# Side-chain variation at an antibody interface with spider acetoacetyl-CoA synthetase

An arginine projects from a helix of acetoacetyl-CoA synthetase from Araneoidea, offering a binder both a charged tip and a long aliphatic stem. Around it lies a mixed surface of isoleucines, leucines and acidic residues, which an antibody Fv addresses here.

Target sequence: MNGWIFAVDQLPEVRDCLCVSQYNKDLDERAVLFVKIREGHSFSIQLLNKIRETIAKELTIEHIPDVILETKDIPYNMNGKKMEIIVKKIINKIPHTTEAVINLESLDYYYNVPELQLPF

Starting design: VH: QVQLVQSGAEVKKPGASVKVSCKGSGYTFTYHLMHWVRQAPGQRLEWIGEIDPNSGKTKYNQKFKGRVTLTVDISASTAYMELSSLRSEDTAVYYCARDKPLSILFSGPDIWGQGTLVTVSS VL: DVVMTQSPLSLPVTPGEPASISCRSSQSLLEYYGKNELNWYLQKPGQSPQLLIYGASNRASGVPDRFSGSGSGTDFTLKISRVEAEDVGVYYCMQSLESPYTFGQGTKVEIK

Here is the predicted structure of the unmutated complex.
């Protein structure tokens, strides 16, 4: 989790976002950014380029996530904290519990994501 | 299971037009650009163009500009390629091919349709 | 237009032996974010092309690990560590950096 969340959250098309690491068999990692899009906007190449350009400009080109995906919802606990650890466990196929998550249906968006099945 | 199923073979006269369809299934249609590529007998693969199903925005190989039109019907998850003013050298197998997901930093086809033979003869 | 040049154009192989195919582009395929826009496809006899390698070195899903890609910029290589009978067909490299996207001439791999 780096300073780019602040930059991405400022975009008028972005409602919310969450970044977590995914690991391959060799324990190499890639950064995965999930974005929740505001009503009236779409997940498009134009938006993806805008997100990438914003991160490169506000931070560095090295901060650009390897994967940027649309999500319909981000899991939170009752204190309003993003449940980054549970999303990270889900995408890495690690056992997890759901007891702390207040919006349980949001977790469904993170199982078996096709783009995350691609080897790296 | 991700599939691209194309319309059947066509035989056309020079000067005519052909419209090939490509129906996608098993994936979110608007998360991938759609490419069109052709292969004349004994020749290398040749990129025709691409369309963004979400916006309708296209890019064309300038070799075909003015003769090719790419369209989509999102509700049917179907892409179309129309090629006009056909010549004998347009005889080829025409493929639709799905781009890699918009979500990653790599471009280019990952899944191809079965191909549609278009024969142009007098 | 970016010109893609493959060598060799014909590659007869004995099953169990390694094979190597070279692809050279007329300009660097390294894009702004540090990724190479170089793809490798196999077109088996009578079939549509299938993706083997993307980003110069990433195997596509379901592709056996005897296939590997390497290279950066203008020089790229596809290697098959141990050729099998099912590997026959025409191999193409393709650049996806600049429109129009362009393919190499193809390398026909066949059993000798």
């Amino acid at each position: 989790m780096n300073g780019w969340i602040f930059a991405v959250d400022q975009l008028p098309e972005v409602r919310d976002c969450l970044c977590v690491s995914q690991y391959n068999k060799d324990l190499d990692e890639r950064a995965v950014l999930f974005v929740k899009i505001r009503e009236g906007h779409s997940f498009s190449i134009q938006l993806l380029n805008k997100i990438r350009e914003t991160i490169a400009k506000e931070l560095t080109i090295e901060h650009i996530p390897d994967v940027i995906l649309e999500t319909k919802d981000i899991p939170y606990n009752m204190n309003g904290k993003k449940m980054e650890i549970i999303v990270k466990k889900i995408i890495n196929k690690i056992p997890h519990t759901t007891e702390a998550v207040i919006n349980l249906e949001s977790l469904d968006y993170y199982y078996n994501v096709p783009e995350l099945q691609l080897p790296f | 299971q991700v599939q691209l199923v194309q319309s059947g073979a066509e035989v056309k006269k020079p000067g005519a037009s052909v419209k090939v369809s490509c129906k996608g299934s098993g994936y979110t249609f608007t998360y991938h650009l759609m490419h069109w590529v052709r292969q004349a007998p004994g020749q290398r693969l040749e990129w025709i163009g691409e369309i963004d199903p979400n916006s309708g925005k296209t890019k064309y190989n300038q070799k075909f500009k003015g003769r090719v039109t790419l369209t989509v019907d999102i509700s049917a998850s179907t892409a179309y390629m129309e090629l006009s003013s056909l010549r004998s050298e347009d005889t080829a197998v025409y493929y639709c091919a799905r781009d890699k997901p918009l979500s990653i930093l790599f471009s280019g086809p990952d899944i191809w349709g079965q191909g549609t033979l278009v024969t142009v003869s007098s | 237009d970016v010109v893609m040049t493959q060598s060799p154009l014909s590659l007869p192989v004995t099953p169990g032996e390694p094979a190597s195919i070279s692809c050279r582009s007329s300009q660097s395929l390294l894009e702004y974010y540090g990724k190479n826009e170089l793809n490798w496809y196999l077109q088996k006899p009578g079939q549509s092309p299938q993706l083997l390698i993307y980003g110069a070195s990433n195997r596509a899903s379901g592709v056996p690990d005897r296939f590997s890609g390497s290279g950066s910029g203008t020089d790229f290589t596809l290697k098959i560590s141990r050729v099998e009978a099912e590997d026959v067909g025409v191999y193409y490299c393709m650049q996806s950096l600049e429109s129009p996207y362009t393919f190499g001439q193809g390398t026909k791999v066949e059993i000798k």

Residues are numbered sequentially along each chain, without an antibody numbering scheme. Every structure is modelled, and every verdict on binding is a prediction from that model rather than a measurement. Each candidate is compared with the working design, the best obtained up to that point.

## Light-chain Y32K

Predicted affinity rises with light-chain Y32K in CDR-L1, and the mutation enters the working design. The tyrosine rests against target Ile61, whereas the lysine only grazes Ile61 and Glu53. A positive charge near the glutamate may outweigh the lost packing, although such light contacts do not establish the cause.

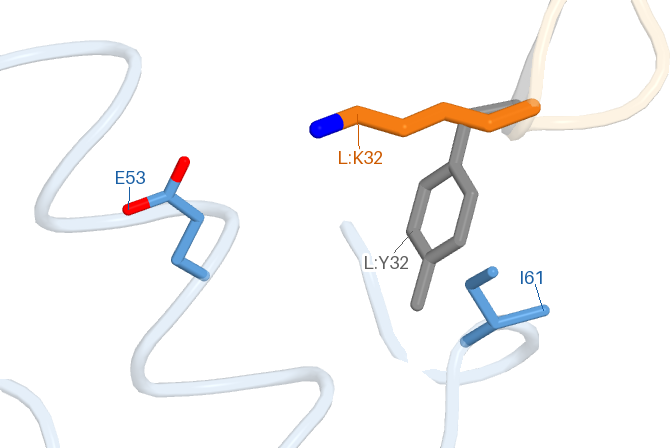
Light-chain Y32K beside target Glu53 and Ile61, with the old side chain gray, the new one orange and target residues blue. In every panel, a dashed line is a polar contact in that particular model; the text counts only contacts that most of the models share.

## Heavy-chain Y31F

Heavy-chain Y31F, in CDR-H1, scores far below the working design. Tyr31 lies against target Phe43 and hydrogen-bonds to Glu70, while the phenylalanine candidate cannot be placed reliably on the target. Because only the hydroxyl is removed, its bond to the carboxylate appears important, and Tyr31 stays.

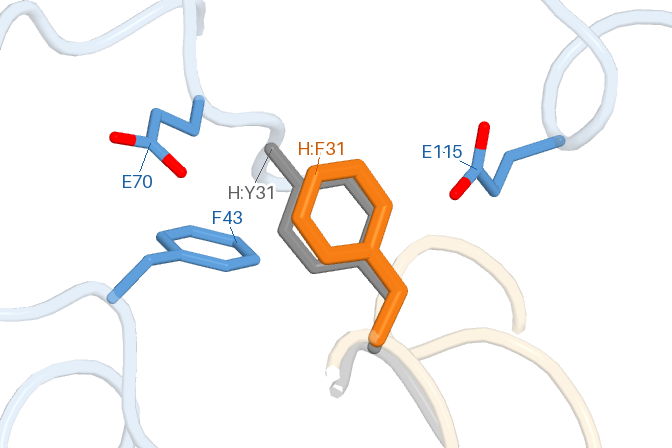
Heavy-chain Y31F superimposed on the earlier pose, with target Phe43, Glu70 and Glu115.

## Heavy-chain S103N

With heavy-chain S103N in CDR-H3, predicted affinity falls sharply, and the candidate is set aside. Ser103 forms a main-chain hydrogen bond with the backbone of target Ile68 and sits against Leu69. Asparagine yields no dependable binding mode, plausibly because a larger polar group cannot fit where the loop runs so close to a target strand.

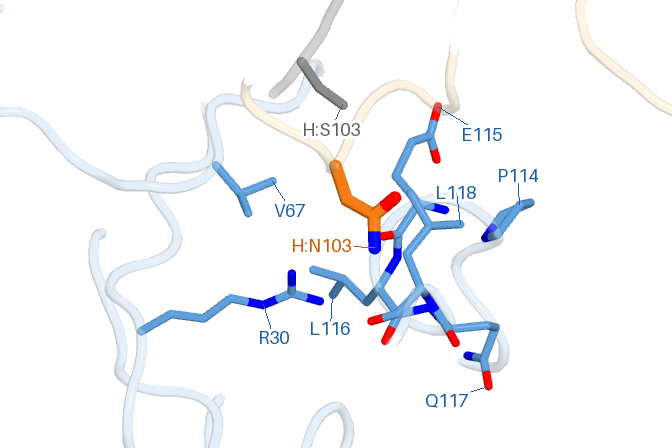
Heavy-chain S103N laid onto the earlier pose, near target Val67, Glu115 and Leu118.

## Heavy-chain S103A

Heavy-chain S103A comes out ahead in the prediction and is carried forward. Alanine preserves the backbone bond to target Ile68 and the contact with Leu69, and adds packing against Glu115. A methyl group probably suits this close approach because it is small and needs no hydrogen-bond partner.

Elsewhere, heavy-chain Tyr31, Asn54 and Leu102 gain packing against target Glu70, Ser42 and Ser44, respectively. Heavy-chain Ile104 leaves target Val67, and light-chain Tyr54 loses its bond to the backbone of target Pro119.

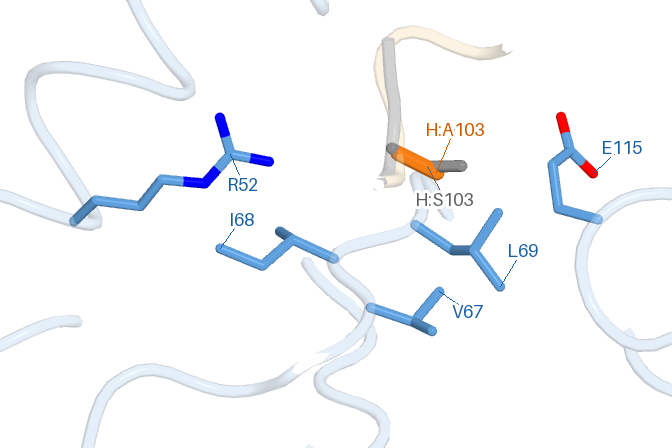
Heavy-chain S103A with target Val67, Ile68, Leu69 and Glu115.

## Heavy-chain L102G

Predicted affinity decreases greatly with heavy-chain L102G, so leucine is retained. This CDR-H3 residue nestles against target Ser44, Ile45 and Leu48, and its backbone hydrogen-bonds to Arg52. Glycine leaves the complex without a well-defined arrangement, presumably because it uncovers a largely hydrophobic patch and loosens the loop.

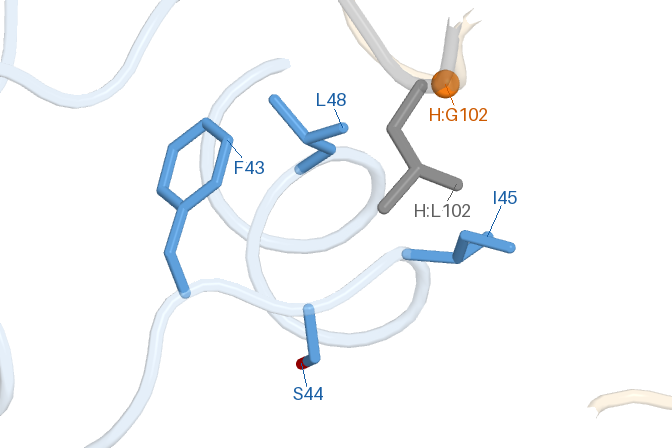
Heavy-chain L102G facing target Phe43, Ser44, Ile45 and Leu48.

## Heavy-chain L102M/L105Y with light-chain S61I

The candidate combining heavy-chain L102M/L105Y with light-chain S61I scores above the working design and replaces it. In CDR-H3, Met102 reproduces the contacts of leucine, and Tyr105 lies along target Arg52 as Leu105 does. In CDR-L2, serine only skims target Leu118 and Pro119, whereas isoleucine settles against Leu118, a favorable pairing of aliphatic groups.

Heavy-chain Asp52 also gains a hydrogen bond to the backbone of target Ile45, and light-chain Tyr33 gains contact with target Ala56. Since the mutations arrive together, the improvement cannot be assigned to any one of them.

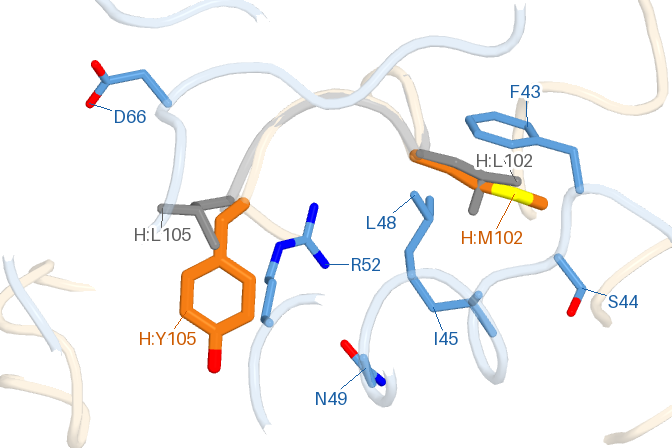
Heavy-chain L102M/L105Y among target Ser44, Ile45, Leu48 and Arg52.

## Heavy-chain Y105L

The heavy-chain reversion Y105L leaves predicted affinity essentially unchanged, and the working design keeps tyrosine. Both side chains lean on target Arg52, suggesting that an aromatic or an aliphatic surface can serve. With leucine, heavy-chain Asn54 gains contact with target Ser44 and the backbone of heavy-chain Ile104 bonds to target Arg52, while light-chain Tyr33 parts from target Ala56.

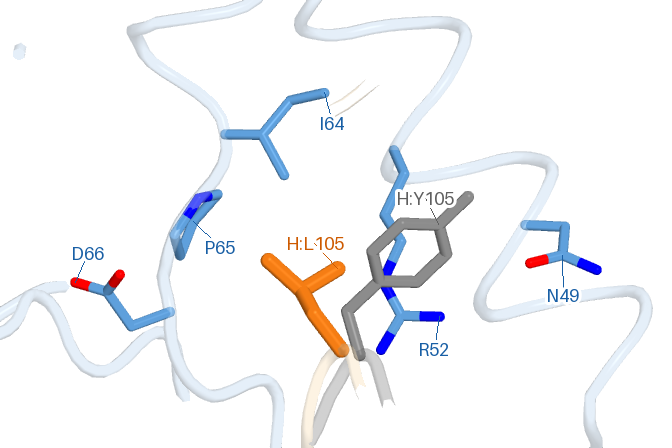
Heavy-chain Y105L beside target Asn49, Arg52, Ile64 and Asp66.

## Heavy-chain K57E

Heavy-chain K57E, in CDR-H2, scores about level with the working design and is not adopted. Lysine rests on target Gln46, which glutamate scarcely reaches. Tolerance of both a charge reversal and a looser contact suggests that this position, facing an uncharged amide, contributes little.

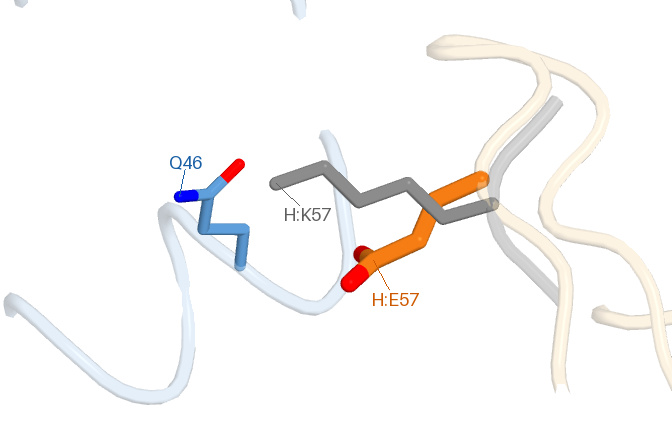
Heavy-chain K57E next to target Gln46.

## Heavy-chain M102G

Heavy-chain M102G comes out far behind in the prediction and is discarded. Methionine covers target Ser44, Ile45 and Leu48, with its backbone bonded to Arg52, whereas glycine again gives no trustworthy placement. The mutations acquired since L102G apparently cannot compensate for a missing side chain here.

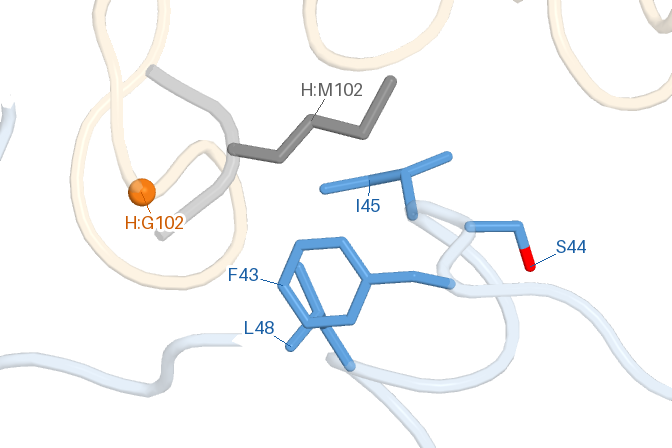
Heavy-chain M102G overlaid on the earlier pose, with target Phe43, Ser44, Ile45 and Leu48.

## Heavy-chain K57E/M102G/Y105L

Predicted affinity falls steeply for heavy-chain K57E/M102G/Y105L, leaving the working design as it stands. The original residues meet target Gln46, the Ile45 patch and Arg52, respectively, but the candidate has no reliable pose from which to read contacts. Individually K57E and Y105L are about neutral and M102G is severely unfavorable, so the glycine is the likely cause.

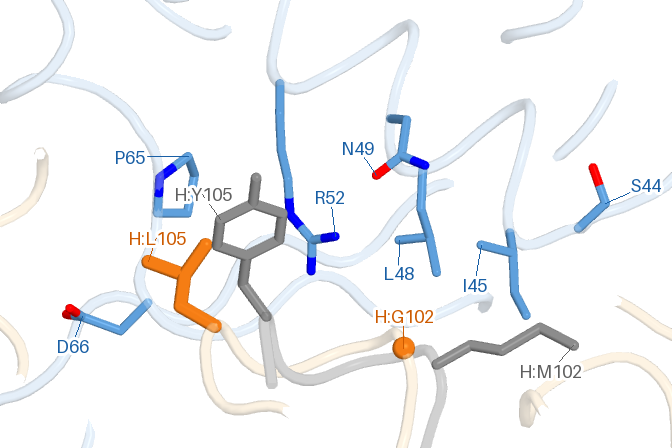
Heavy-chain M102G/Y105L with target Ser44, Ile45, Leu48 and Arg52.

## Heavy-chain I104D

Heavy-chain I104D, in CDR-H3, scores far below the working design and is rejected. Isoleucine makes a hydrophobic contact with target Leu118. With aspartate the Fv is modelled in a different pose, where the new residue shares a backbone hydrogen bond with target Lys25 and lies against Lys93 in a salt bridge. A carboxylate is probably ill-suited to the leucine surface, and a salt bridge in another pose need not repay the loss of the original interface.

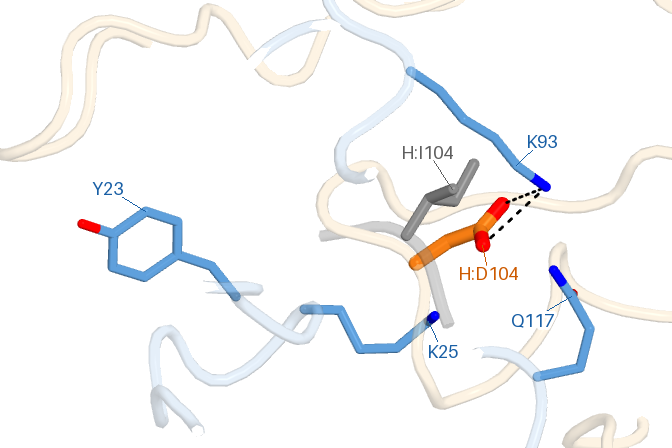
Heavy-chain I104D with the old binder laid onto the new pose, near target Tyr23, Lys25, Lys93 and Gln117.

## Heavy-chain P101L/Y105L with light-chain I61S

Combining heavy-chain P101L/Y105L with light-chain I61S greatly decreases predicted affinity, and none of these mutations is kept. In the working design, heavy-chain Pro101 of CDR-H3 fits against target Glu115 and Leu118, heavy-chain Tyr105 meets target Arg52, and light-chain Ile61 also engages target Leu118. No credible complex emerges for the candidate. As Y105L alone is tolerated, suspicion falls on the loss of the rigid proline, the loss of the isoleucine, or both, but neither is tested alone.

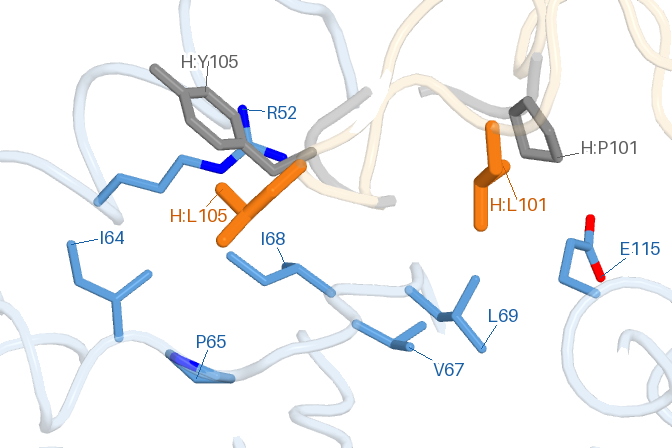
Heavy-chain P101L/Y105L among target Arg52, Val67, Leu69 and Glu115.

## Heavy-chain M102L

Heavy-chain M102L roughly ties in the prediction, so methionine remains. Leucine keeps contact with target Ser44 and Ile45, exchanges Leu48 for Phe43, and lacks the backbone bond to Arg52. The bond from heavy-chain Asp52 to target Ile45 also disappears, as does the contact of light-chain Tyr33 with target Ala56. Hydrophobic bulk at position 102 seems to matter more than its exact shape.

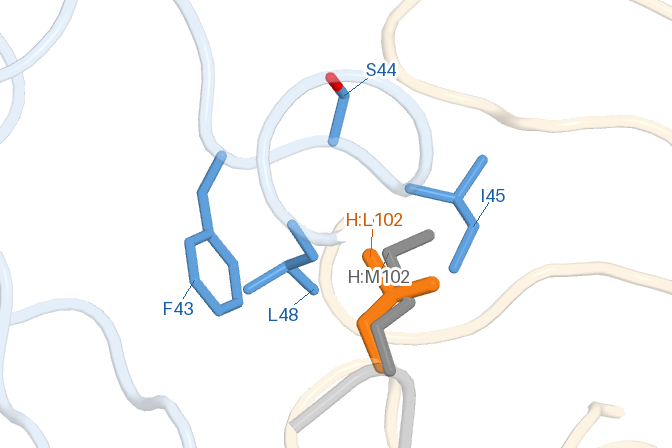
Heavy-chain M102L against target Phe43, Ser44, Ile45 and Leu48.

## Heavy-chain D52G

A large fall in predicted affinity follows heavy-chain D52G in CDR-H2, and aspartate is retained. Asp52 hydrogen-bonds to the backbone of target Ile45, while the glycine candidate cannot be positioned with confidence. That bond alone is an insufficient explanation, since M102L loses it at no evident cost. The aspartate may also support the shape of its loop, which glycine would make more flexible.

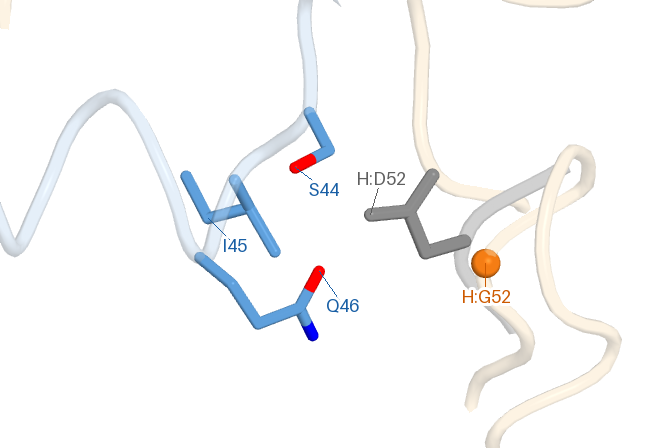
Heavy-chain D52G superimposed on the earlier pose, with target Ser44, Ile45 and Gln46.

## The resulting design and the preferences of the site

The best design overall carries heavy-chain L102M/S103A/L105Y and light-chain Y32K/S61I. It comes out far ahead of the starting design in the prediction, with a confidently modelled interface.

Final design: VH: QVQLVQSGAEVKKPGASVKVSCKGSGYTFTYHLMHWVRQAPGQRLEWIGEIDPNSGKTKYNQKFKGRVTLTVDISASTAYMELSSLRSEDTAVYYCARDKPMAIYFSGPDIWGQGTLVTVSS VL: DVVMTQSPLSLPVTPGEPASISCRSSQSLLEKYGKNELNWYLQKPGQSPQLLIYGASNRAIGVPDRFSGSGSGTDFTLKISRVEAEDVGVYYCMQSLESPYTFGQGTKVEIK

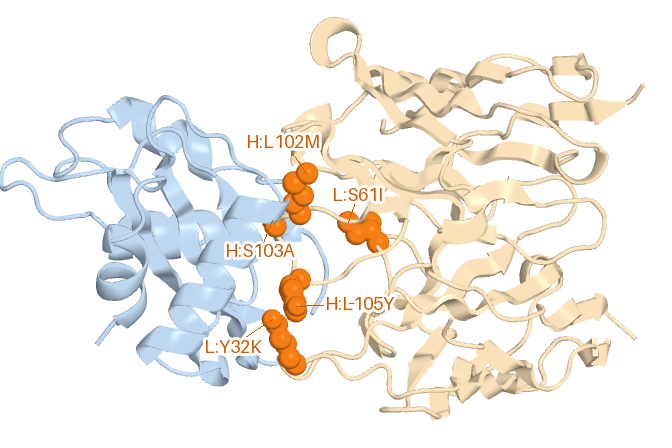
The final complex, with the target pale blue, the binder pale orange and side chains that differ from the start as orange spheres.

The predictions favor an interface centered on a largely nonpolar CDR-H3. Heavy-chain position 102 takes methionine or leucine over target Ile45, position 103 takes a small alanine whose backbone pairs with target Ile68, and position 105 accepts tyrosine or leucine along target Arg52. Target Leu118 is met by heavy-chain Pro101 and Ile104 and light-chain Ile61, although only Ile104 is examined in isolation.

Around this core, the models prefer heavy-chain Tyr31 with its hydroxyl on target Glu70, heavy-chain Asp52 near the backbone of target Ile45, and light-chain Lys32 near target Glu53. Heavy-chain position 57 tolerates either charge. The changes predicted to be worth avoiding in the heavy chain are glycine at 52 or 102, asparagine at 103, aspartate at 104 and removal of the hydroxyl at 31.